# Minibinder variants against a Hymenobacter N-acetylmuramoyl-L-alanine amidase

The surface covered by this binder consisted mostly of loops on the N-acetylmuramoyl-L-alanine amidase from Hymenobacter. It included a glycine-containing loop, an exposed proline and a nearby tryptophan, and a 93-residue helical minibinder lay across it. All structures and effects on binding described here were computed, and none was measured.

Target sequence: MRKLRRIIVHFTGAAATQSVPSILNYWKTAHPTWKGRPGYHVIVEPNGTAHRLQPDADYTNGVAGFNLTALHVCFIGNGAMTQAQAATIIKRIHHWLKLYGPLDVCGHRDLSPDRNGDGIITPNEWVKACPGFDVRPWWAGVLAGEKNCKA

Starting binder: SKEDKKELKELEKKRKEMKKAFKEYKKNKKKLSKKEKLKQLIALLEQFLKLNERVHEALKRIKDKKLRKKFKKVSKKAFESLEELEEEIYEVQ

The predicted pose of the binder on its target:
Amino acid sequence: MRKLRRIIVHFTGAAATQSVPSILNYWKTAHPTWKGRPGYHVIVEPNGTAHRLQPDADYTNGVAGFNLTALHVCFIGNGAMTQAQAATIIKRIHHWLKLYGPLDVCGHRDLSPDRNGDGIITPNEWVKACPGFDVRPWWAGVLAGEKNCKA
Amino acid sequence: SKEDKKELKELEKKRKEMKKAFKEYKKNKKKLSKKEKLKQLIALLEQFLKLNERVHEALKRIKDKKLRKKFKKVSKKAFESLEELEEEIYEVQ
Repeated sequence: MRKLRRIIVHFTGAAATQSVPSILNYWKTAHPTWKGRPGYHVIVEPNGTAHRLQPDADYTNGVAGFNLTALHVCFIGNGAMTQAQAATIIKRIHHWLKLYGPLDVCGHRDLSPDRNGDGIITPNEWVKACPGFDVRPWWAGVLAGEKNCKA
Repeated sequence: SKEDKKELKELEKKRKEMKKAFKEYKKNKKKLSKKEKLKQLIALLEQFLKLNERVHEALKRIKDKKLRKKFKKVSKKAFESLEELEEEIYEVQ
């Protein structure tokens, strides 16, 4: 098993109606050098259905330079998660933390060099947008709610 | 702007030096142990990550569209090298 440090949350940045086969085909066209390696381990449809694209032991191309130590989960959409997507992703993150111990649960934007925001639109601006919300405070809120509910 | 053009030249030079180091690694890797391979590859990976950070910091300041395009090209090539490095590290492990 490769050494893991992170669980990284993404969105596709595309319409919520985009299908998983369409996303897989997009990677073949836009990233031929990936040679069939997907961008994420798990993709989650608006209805909460999860699709496993890569075993945890293998890396995916979600964030160049950080992939060998990361697990990637992505929701299909360009805005907020649906309730069903959030539930599925929360369950996935808990499962990975139980299997592999403590990992840094963060968003794609947390690995951008421009973490401070600047208003300049660049290829890295797309990275800053993903996954459309700040994952670290969101995850902290999830953990606080579970502790309070179960205590 | 003059400082930004100097920064671009320095970043381009560094990227090319690191790419050359990776090519030299590929030429000689059969002579290296697994541990030696990983040490060189991880060092290169970290250097490319730092180079991309410098490009991004420069893009915060630069407004000239032609100069921004040149910085973005340096970053694009660095991302390509990062993907190749990750593939090689995975194969070595």

At the start, binder helix 2 placed Leu49 against the target's Gly65 and Phe66, while Glu53 and His56 met target Pro113. From helix 3, Phe79, Leu82, Glu86, Ile89 and Tyr90 lined the target segment from Ala64 to Leu68, and Glu83 hydrogen-bonded to target Trp34. Each variant was made from the current lead, initially this design, and compared with it. All changes were in the binder.

## Lys60Glu, Glu86Gln and Glu87Ala

The combination of Lys60Glu, Glu86Gln and Glu87Ala was strongly disfavored by the calculation, which found no reliable binding arrangement. Lys60 had rested against target Asp118, and Glu87 had grazed target Tyr59. Glu86 had hydrogen-bonded to the target backbone at Gly65, Phe66 and Asn67. Glutamine keeps that reach but loses the charge, and a glutamate at 60 could repel Asp118, though neither effect was isolated.

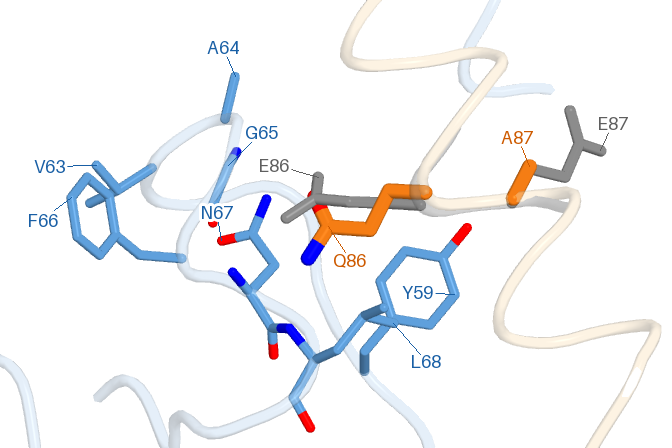
Glu86Gln and Glu87Ala, overlaid on the earlier pose near target Tyr59 and Val63 to Leu68, with old side chains gray, new ones orange and target residues blue. These views use one predicted model apiece and draw its polar contacts as dashes; the description keeps to bonds found in a majority of the models.

## Leu45Met and Leu82Tyr

Together, Leu45Met and Leu82Tyr were predicted to be strongly deleterious, and the binder could not be placed with confidence. Leu45 on helix 2 had only brushed target Gly65, whereas Leu82 on helix 3 had sat against Ala64 and Gly65. A tyrosine ring may be too bulky so close to the target backbone, but the methionine could also have contributed.

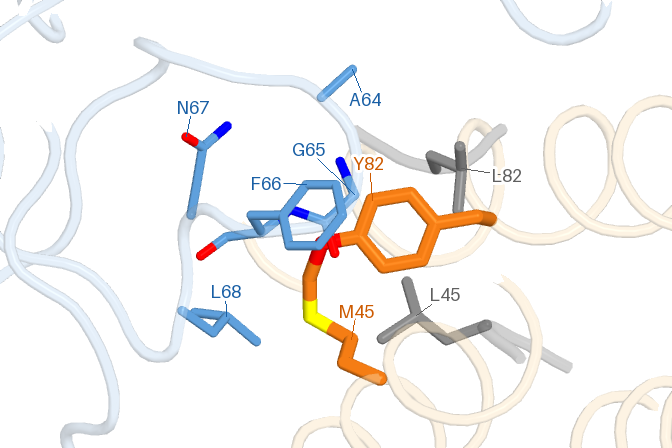
Leu82Tyr and Leu45Met beside target Ala64 to Leu68.

## Glu86Asn

Glu86Asn alone was strongly disfavored by the calculation and left no dependable model of the complex. Besides bonding to the backbone of target Gly65 to Asn67, Glu86 had lain against Leu68. A carboxylate is well suited to accepting hydrogen bonds from a run of backbone amides. Asparagine is shorter and uncharged, so it probably could not reproduce this anchor.

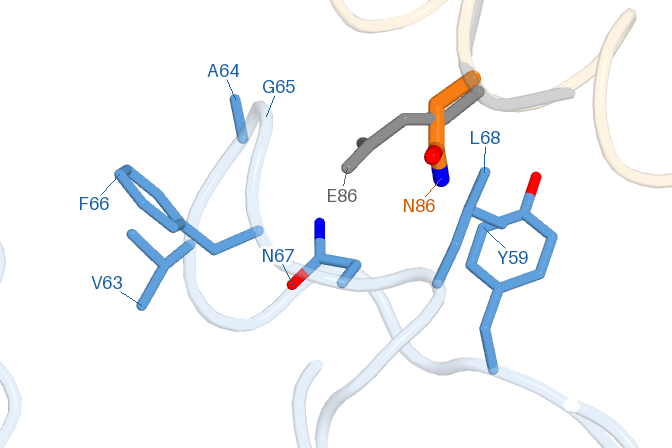
Glu86Asn, overlaid on the earlier pose, with target Tyr59 and Val63 to Leu68.

## Leu45Met, Leu49Ala and His56Phe

The calculation heavily disfavored the helix 2 variant with Leu45Met, Leu49Ala and His56Phe, and its placement was uncertain. Alanine removed most of the side chain that had covered target Gly65 and Phe66. Phenylalanine could not form the hydrogen bonds His56 had made to target Asn124 and the Asp114 backbone. Either loss, or the methionine near Gly65, might have been responsible.

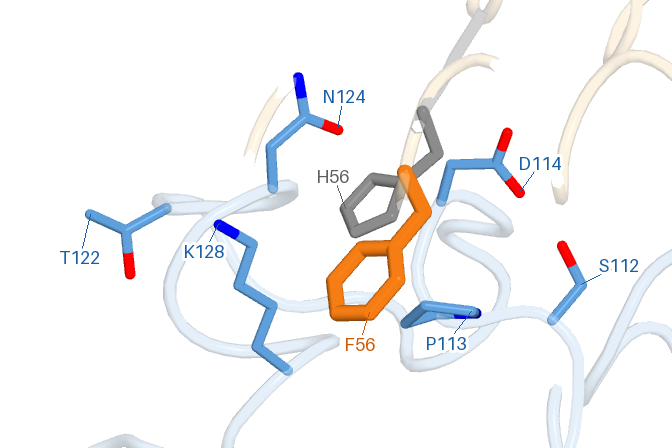
His56Phe near target Pro113, Asp114 and Asn124.

## Glu83Asp

Glu83Asp was predicted to be beneficial, and this variant became the current lead. Glu83 had hydrogen-bonded only to target Trp34. The aspartate kept that bond while also bonding to and resting against Thr33. Elsewhere on helix 3, binder Glu80 came into contact with target Thr33, and Glu87 with Lys35. The shorter acid apparently let the helix settle more snugly along this edge of the site.

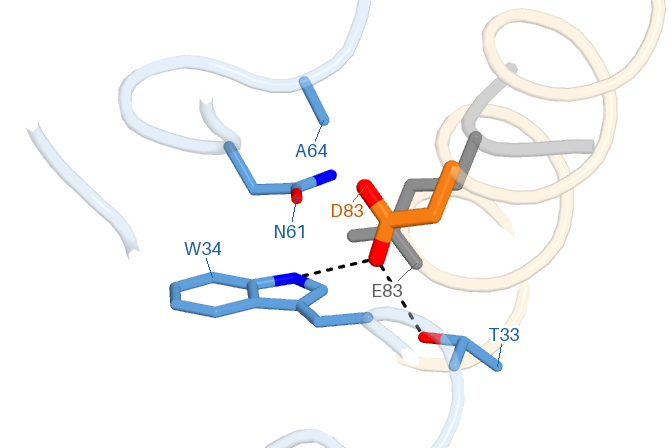
Glu83Asp with target Thr33, Trp34, Asn61 and Ala64.

## Glu53Val, Lys72Ile and Glu86Ile

A variant carrying Glu53Val, Lys72Ile and Glu86Ile was predicted to be highly deleterious and yielded no trustworthy complex. In the current lead, Glu53 lay against target Pro113 and Lys72 formed a salt bridge with target Glu125. Isoleucine could supply neither that charge pair nor the hydrogen bonds of Glu86. Given the asparagine result, the change at 86 was a likely cause.

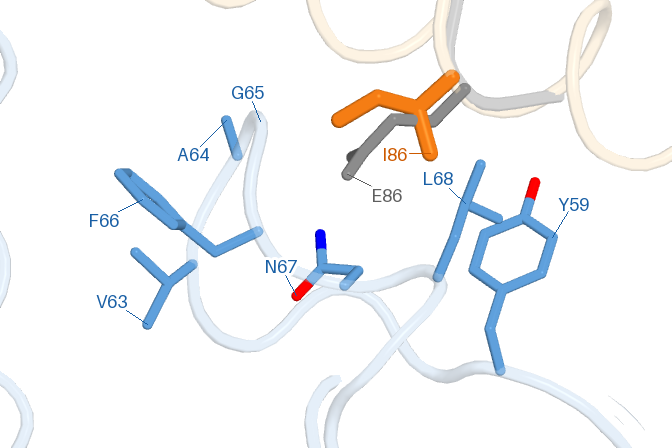
Glu86Ile, overlaid on the earlier pose, facing target Val63 to Leu68 and Tyr59.

## Glu80Phe, Leu82Arg and Glu87Asp

Glu80Phe, Leu82Arg and Glu87Asp were, as a set, strongly disfavored by the calculation, with no convincing binding mode. Glu80 had contacted target Thr33, Leu82 had contacted Ala64, and Glu87 had formed a salt bridge with Lys35. Arginine put a long, charged side chain at a small nonpolar contact. As with tyrosine, crowding at 82 was plausible but was not tested alone.

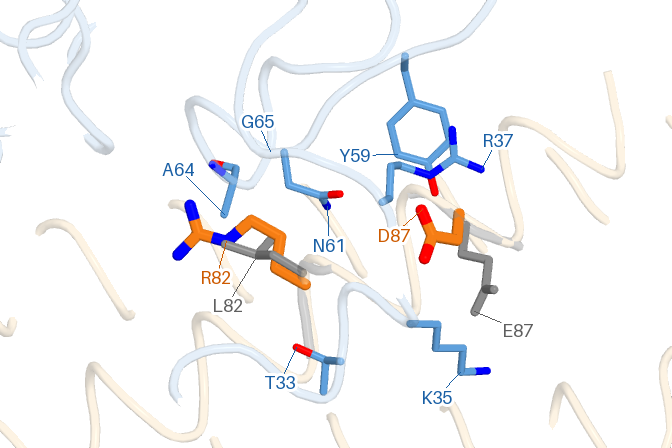
Leu82Arg and Glu87Asp, overlaid on the earlier pose, near target Lys35, Tyr59, Ala64 and Gly65.

## Leu45Asn

The single change Leu45Asn was predicted to be strongly deleterious. Both residues made only glancing contact with target Gly65, although the binder moved and its His56 regained a hydrogen bond to the target's Asp114 backbone. These contacts did not explain the result. Leucine may help hold the binder's helices together, a role for which the polar, helix-disfavoring asparagine is poorly suited.

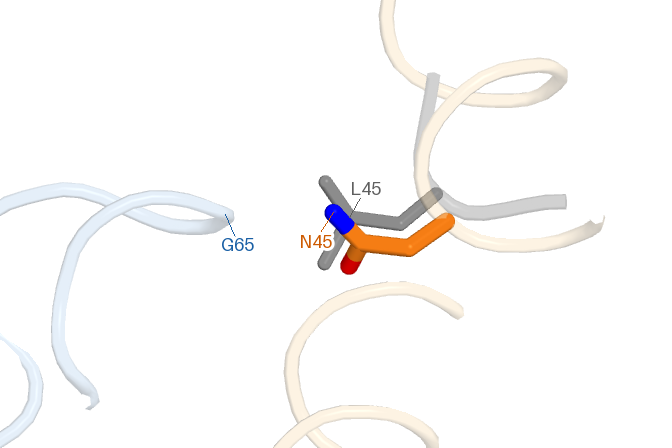
Leu45Asn beside target Gly65.

## His56Lys, Phe79Asp and Glu87His

The calculation favored His56Lys, Phe79Asp and Glu87His in combination, and all three passed into the current lead. Lys56 stayed against target Pro113 but exchanged the histidine's hydrogen bond with Asn124 for one with the Asp110 backbone, where a carbonyl is a natural partner for an amine. Asp79 touched target Ala64, as the phenylalanine had. His87 lost the salt bridge to target Lys35 but remained against it, and made a backbone hydrogen bond with Tyr59.

The binder also repositioned, bringing Leu49 and Leu82 onto target Gly65 and taking Glu53 off Pro113. No single change could be credited with the gain.

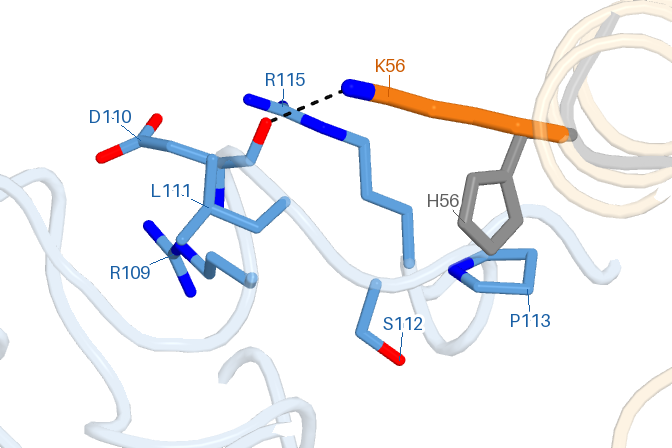
His56Lys, with the old binder overlaid on the new pose, near target Asp110, Pro113 and Arg115.

## Asn52Ile

Asn52Ile, on helix 2, was disfavored by the calculation. Asn52 had skimmed target Pro113, while the isoleucine made no consistent contact. The binder shifted so that Glu53 returned to Pro113 and Leu49 left Gly65. The added hydrophobic group thus found no partner, and the poorer seating of Leu49 may account for the decline.

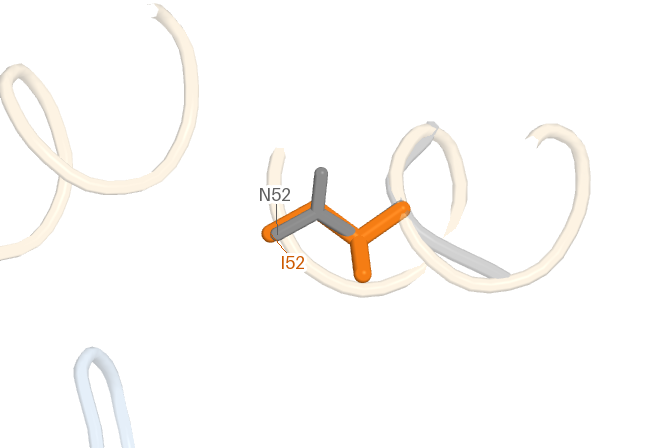
Asn52Ile, with the old binder overlaid on the new pose and no target residue near enough to draw.

## Leu49Phe and Glu86Pro

Pairing Leu49Phe with Glu86Pro was predicted to be severely deleterious, and no credible complex emerged. Both original residues had engaged target Gly65 and Phe66. Proline removed the anchoring carboxylate and would be expected to distort helix 3. Whether a phenylalanine could fit at 49 therefore remained open.

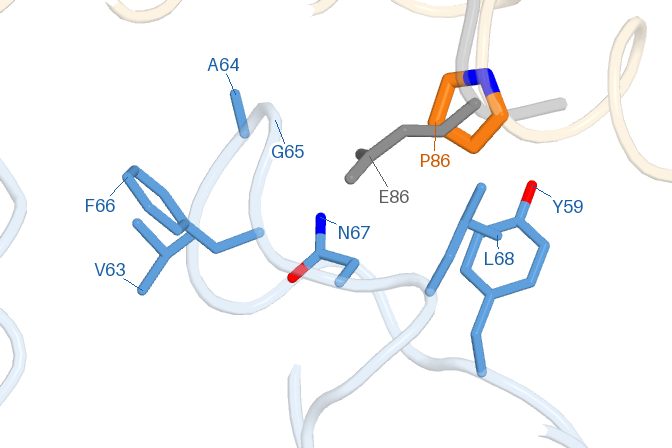
Glu86Pro, overlaid on the earlier pose, against target Val63 to Leu68 and Tyr59.

## Glu46Asp

Glu46Asp was predicted to be neutral and was not carried forward. Neither acid at this helix 2 position made lasting contact with the target, and the charge was unchanged. A salt bridge appeared between binder Asp79 and target Arg115 without an appreciable computed benefit.

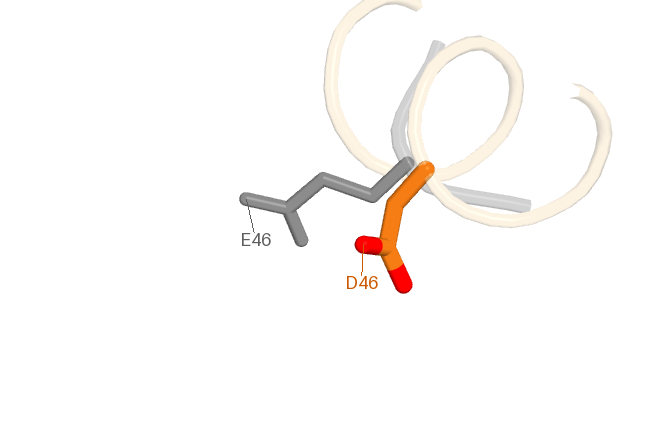
Glu46Asp, with no target residue close enough to be shown.

## Lys60Arg

Lys60Arg was also predicted to be neutral, so the current lead kept its lysine. By this stage, Lys60 no longer had a stable contact with the target, and the arginine only just reached target Asn116. Exchanging one positive side chain for another at the rim seemed to matter little.

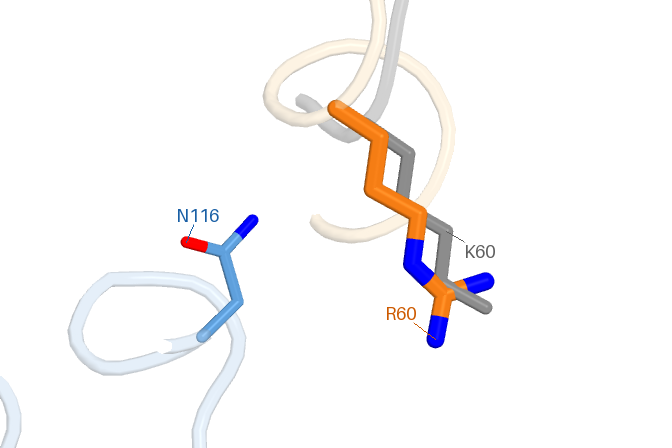
Lys60Arg near target Asn116.

## Lys72Leu, Asp79Gly and Ile89Asp

The helix 3 changes Lys72Leu, Asp79Gly and Ile89Asp were together strongly disfavored by the calculation, leaving the binder's position unresolved. Lys72 had lightly touched target Asp114, Asp79 had met Ala64, and Ile89 had lain against Leu68. Glycine tends to loosen a helix, and aspartate is a poor partner for leucine, so several explanations were possible.

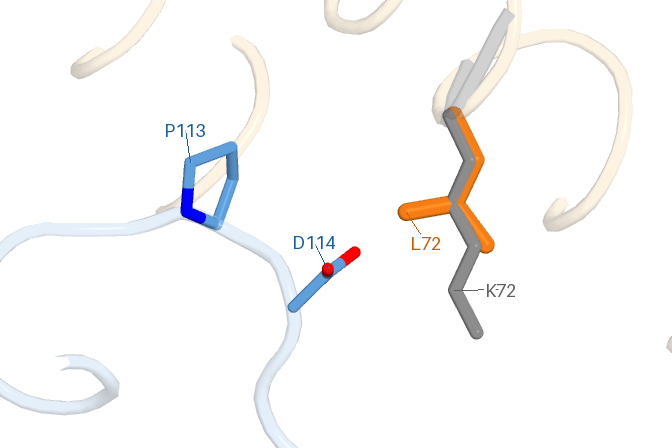
Lys72Leu, overlaid on the earlier pose, near target Pro113 and Asp114.

## Asn52Asp, Glu80His and Ile89Val

Combining Asn52Asp, Glu80His and Ile89Val was predicted to be strongly deleterious, again without a reliable placement. The original residues had bordered target Pro113, Thr33 and Leu68, respectively. Valine would cover less of Leu68, and aspartate added negative charge near an acidic target loop, but the earlier contacts did not single out a cause.

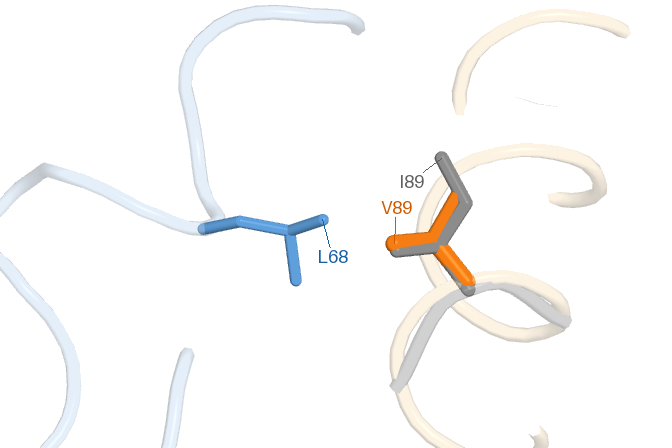
Ile89Val, overlaid on the earlier pose, beside target Leu68.

## Ser1Gly and Glu84Leu

Ser1Gly with Glu84Leu was favored by the calculation, and both changes were kept. Position 1, at the binder's N-terminus, stayed clear of the target with either residue. Glu84 had made marginal contact with target Thr33, whereas the leucine sat firmly against it. A nonpolar side chain suits threonine's methyl group, making Glu84Leu the likelier contributor, although it was not tested separately.

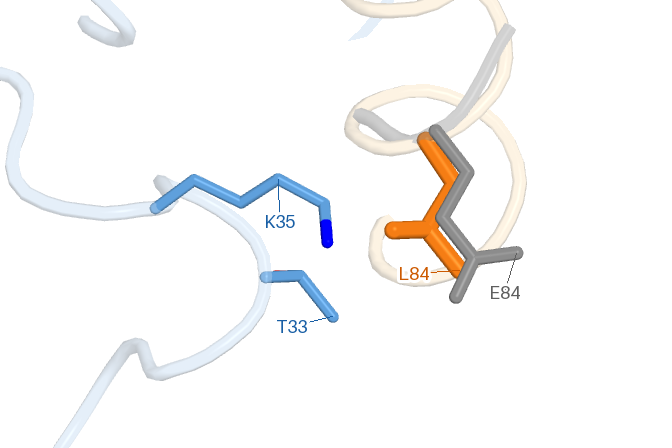
Glu84Leu with target Thr33 and Lys35.

## The resulting design

The best design carried Ser1Gly, His56Lys, Phe79Asp, Glu83Asp, Glu84Leu and Glu87His. It was strongly favored over the starting binder by the calculation, and its interface was modelled with confidence.

Final binder: GKEDKKELKELEKKRKEMKKAFKEYKKNKKKLSKKEKLKQLIALLEQFLKLNERVKEALKRIKDKKLRKKFKKVSKKADESLDLLEHEIYEVQ

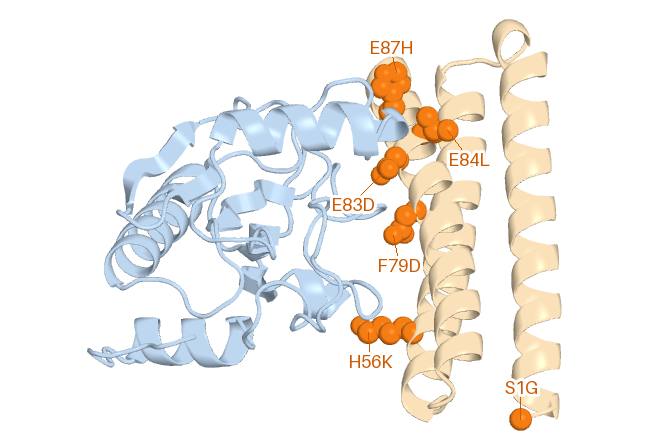
The whole final complex, with the target pale blue, the binder pale orange and side chains that differ from the start as orange spheres.

## What the predictions favored on this target

The predictions favored a glutamate at binder position 86, hydrogen-bonded to the backbone of target Gly65 to Asn67. Every variant that replaced it fared far worse. Around it, the best design kept aliphatic side chains: Leu49 against target Gly65 and Phe66, Leu82 against Ala64 and Gly65, and Ile89 against Leu68. Binder Tyr90 covered target Arg37, Tyr59 and Leu68 and hydrogen-bonded to Asp58.

At target Thr33 and Trp34, the calculation preferred a short acid at binder position 83, with Glu80, Leu84 and His87 alongside. On the opposite flank, charges were complementary. Binder Lys56 bonded to the target's Asp110 backbone and joined Val55 against Pro113, Arg68 and Lys72 paired with target Asp114, and Asp79 paired with target Arg115.

The clearest changes to avoid were asparagine at binder position 86 or 45 and isoleucine at 52, each disfavored on its own. Bulkier residues at 82 and replacements at 49 or 89 appeared only in strongly disfavored combinations, so the evidence against them was less direct. Conservative changes at 46 and 60 offered no predicted gain.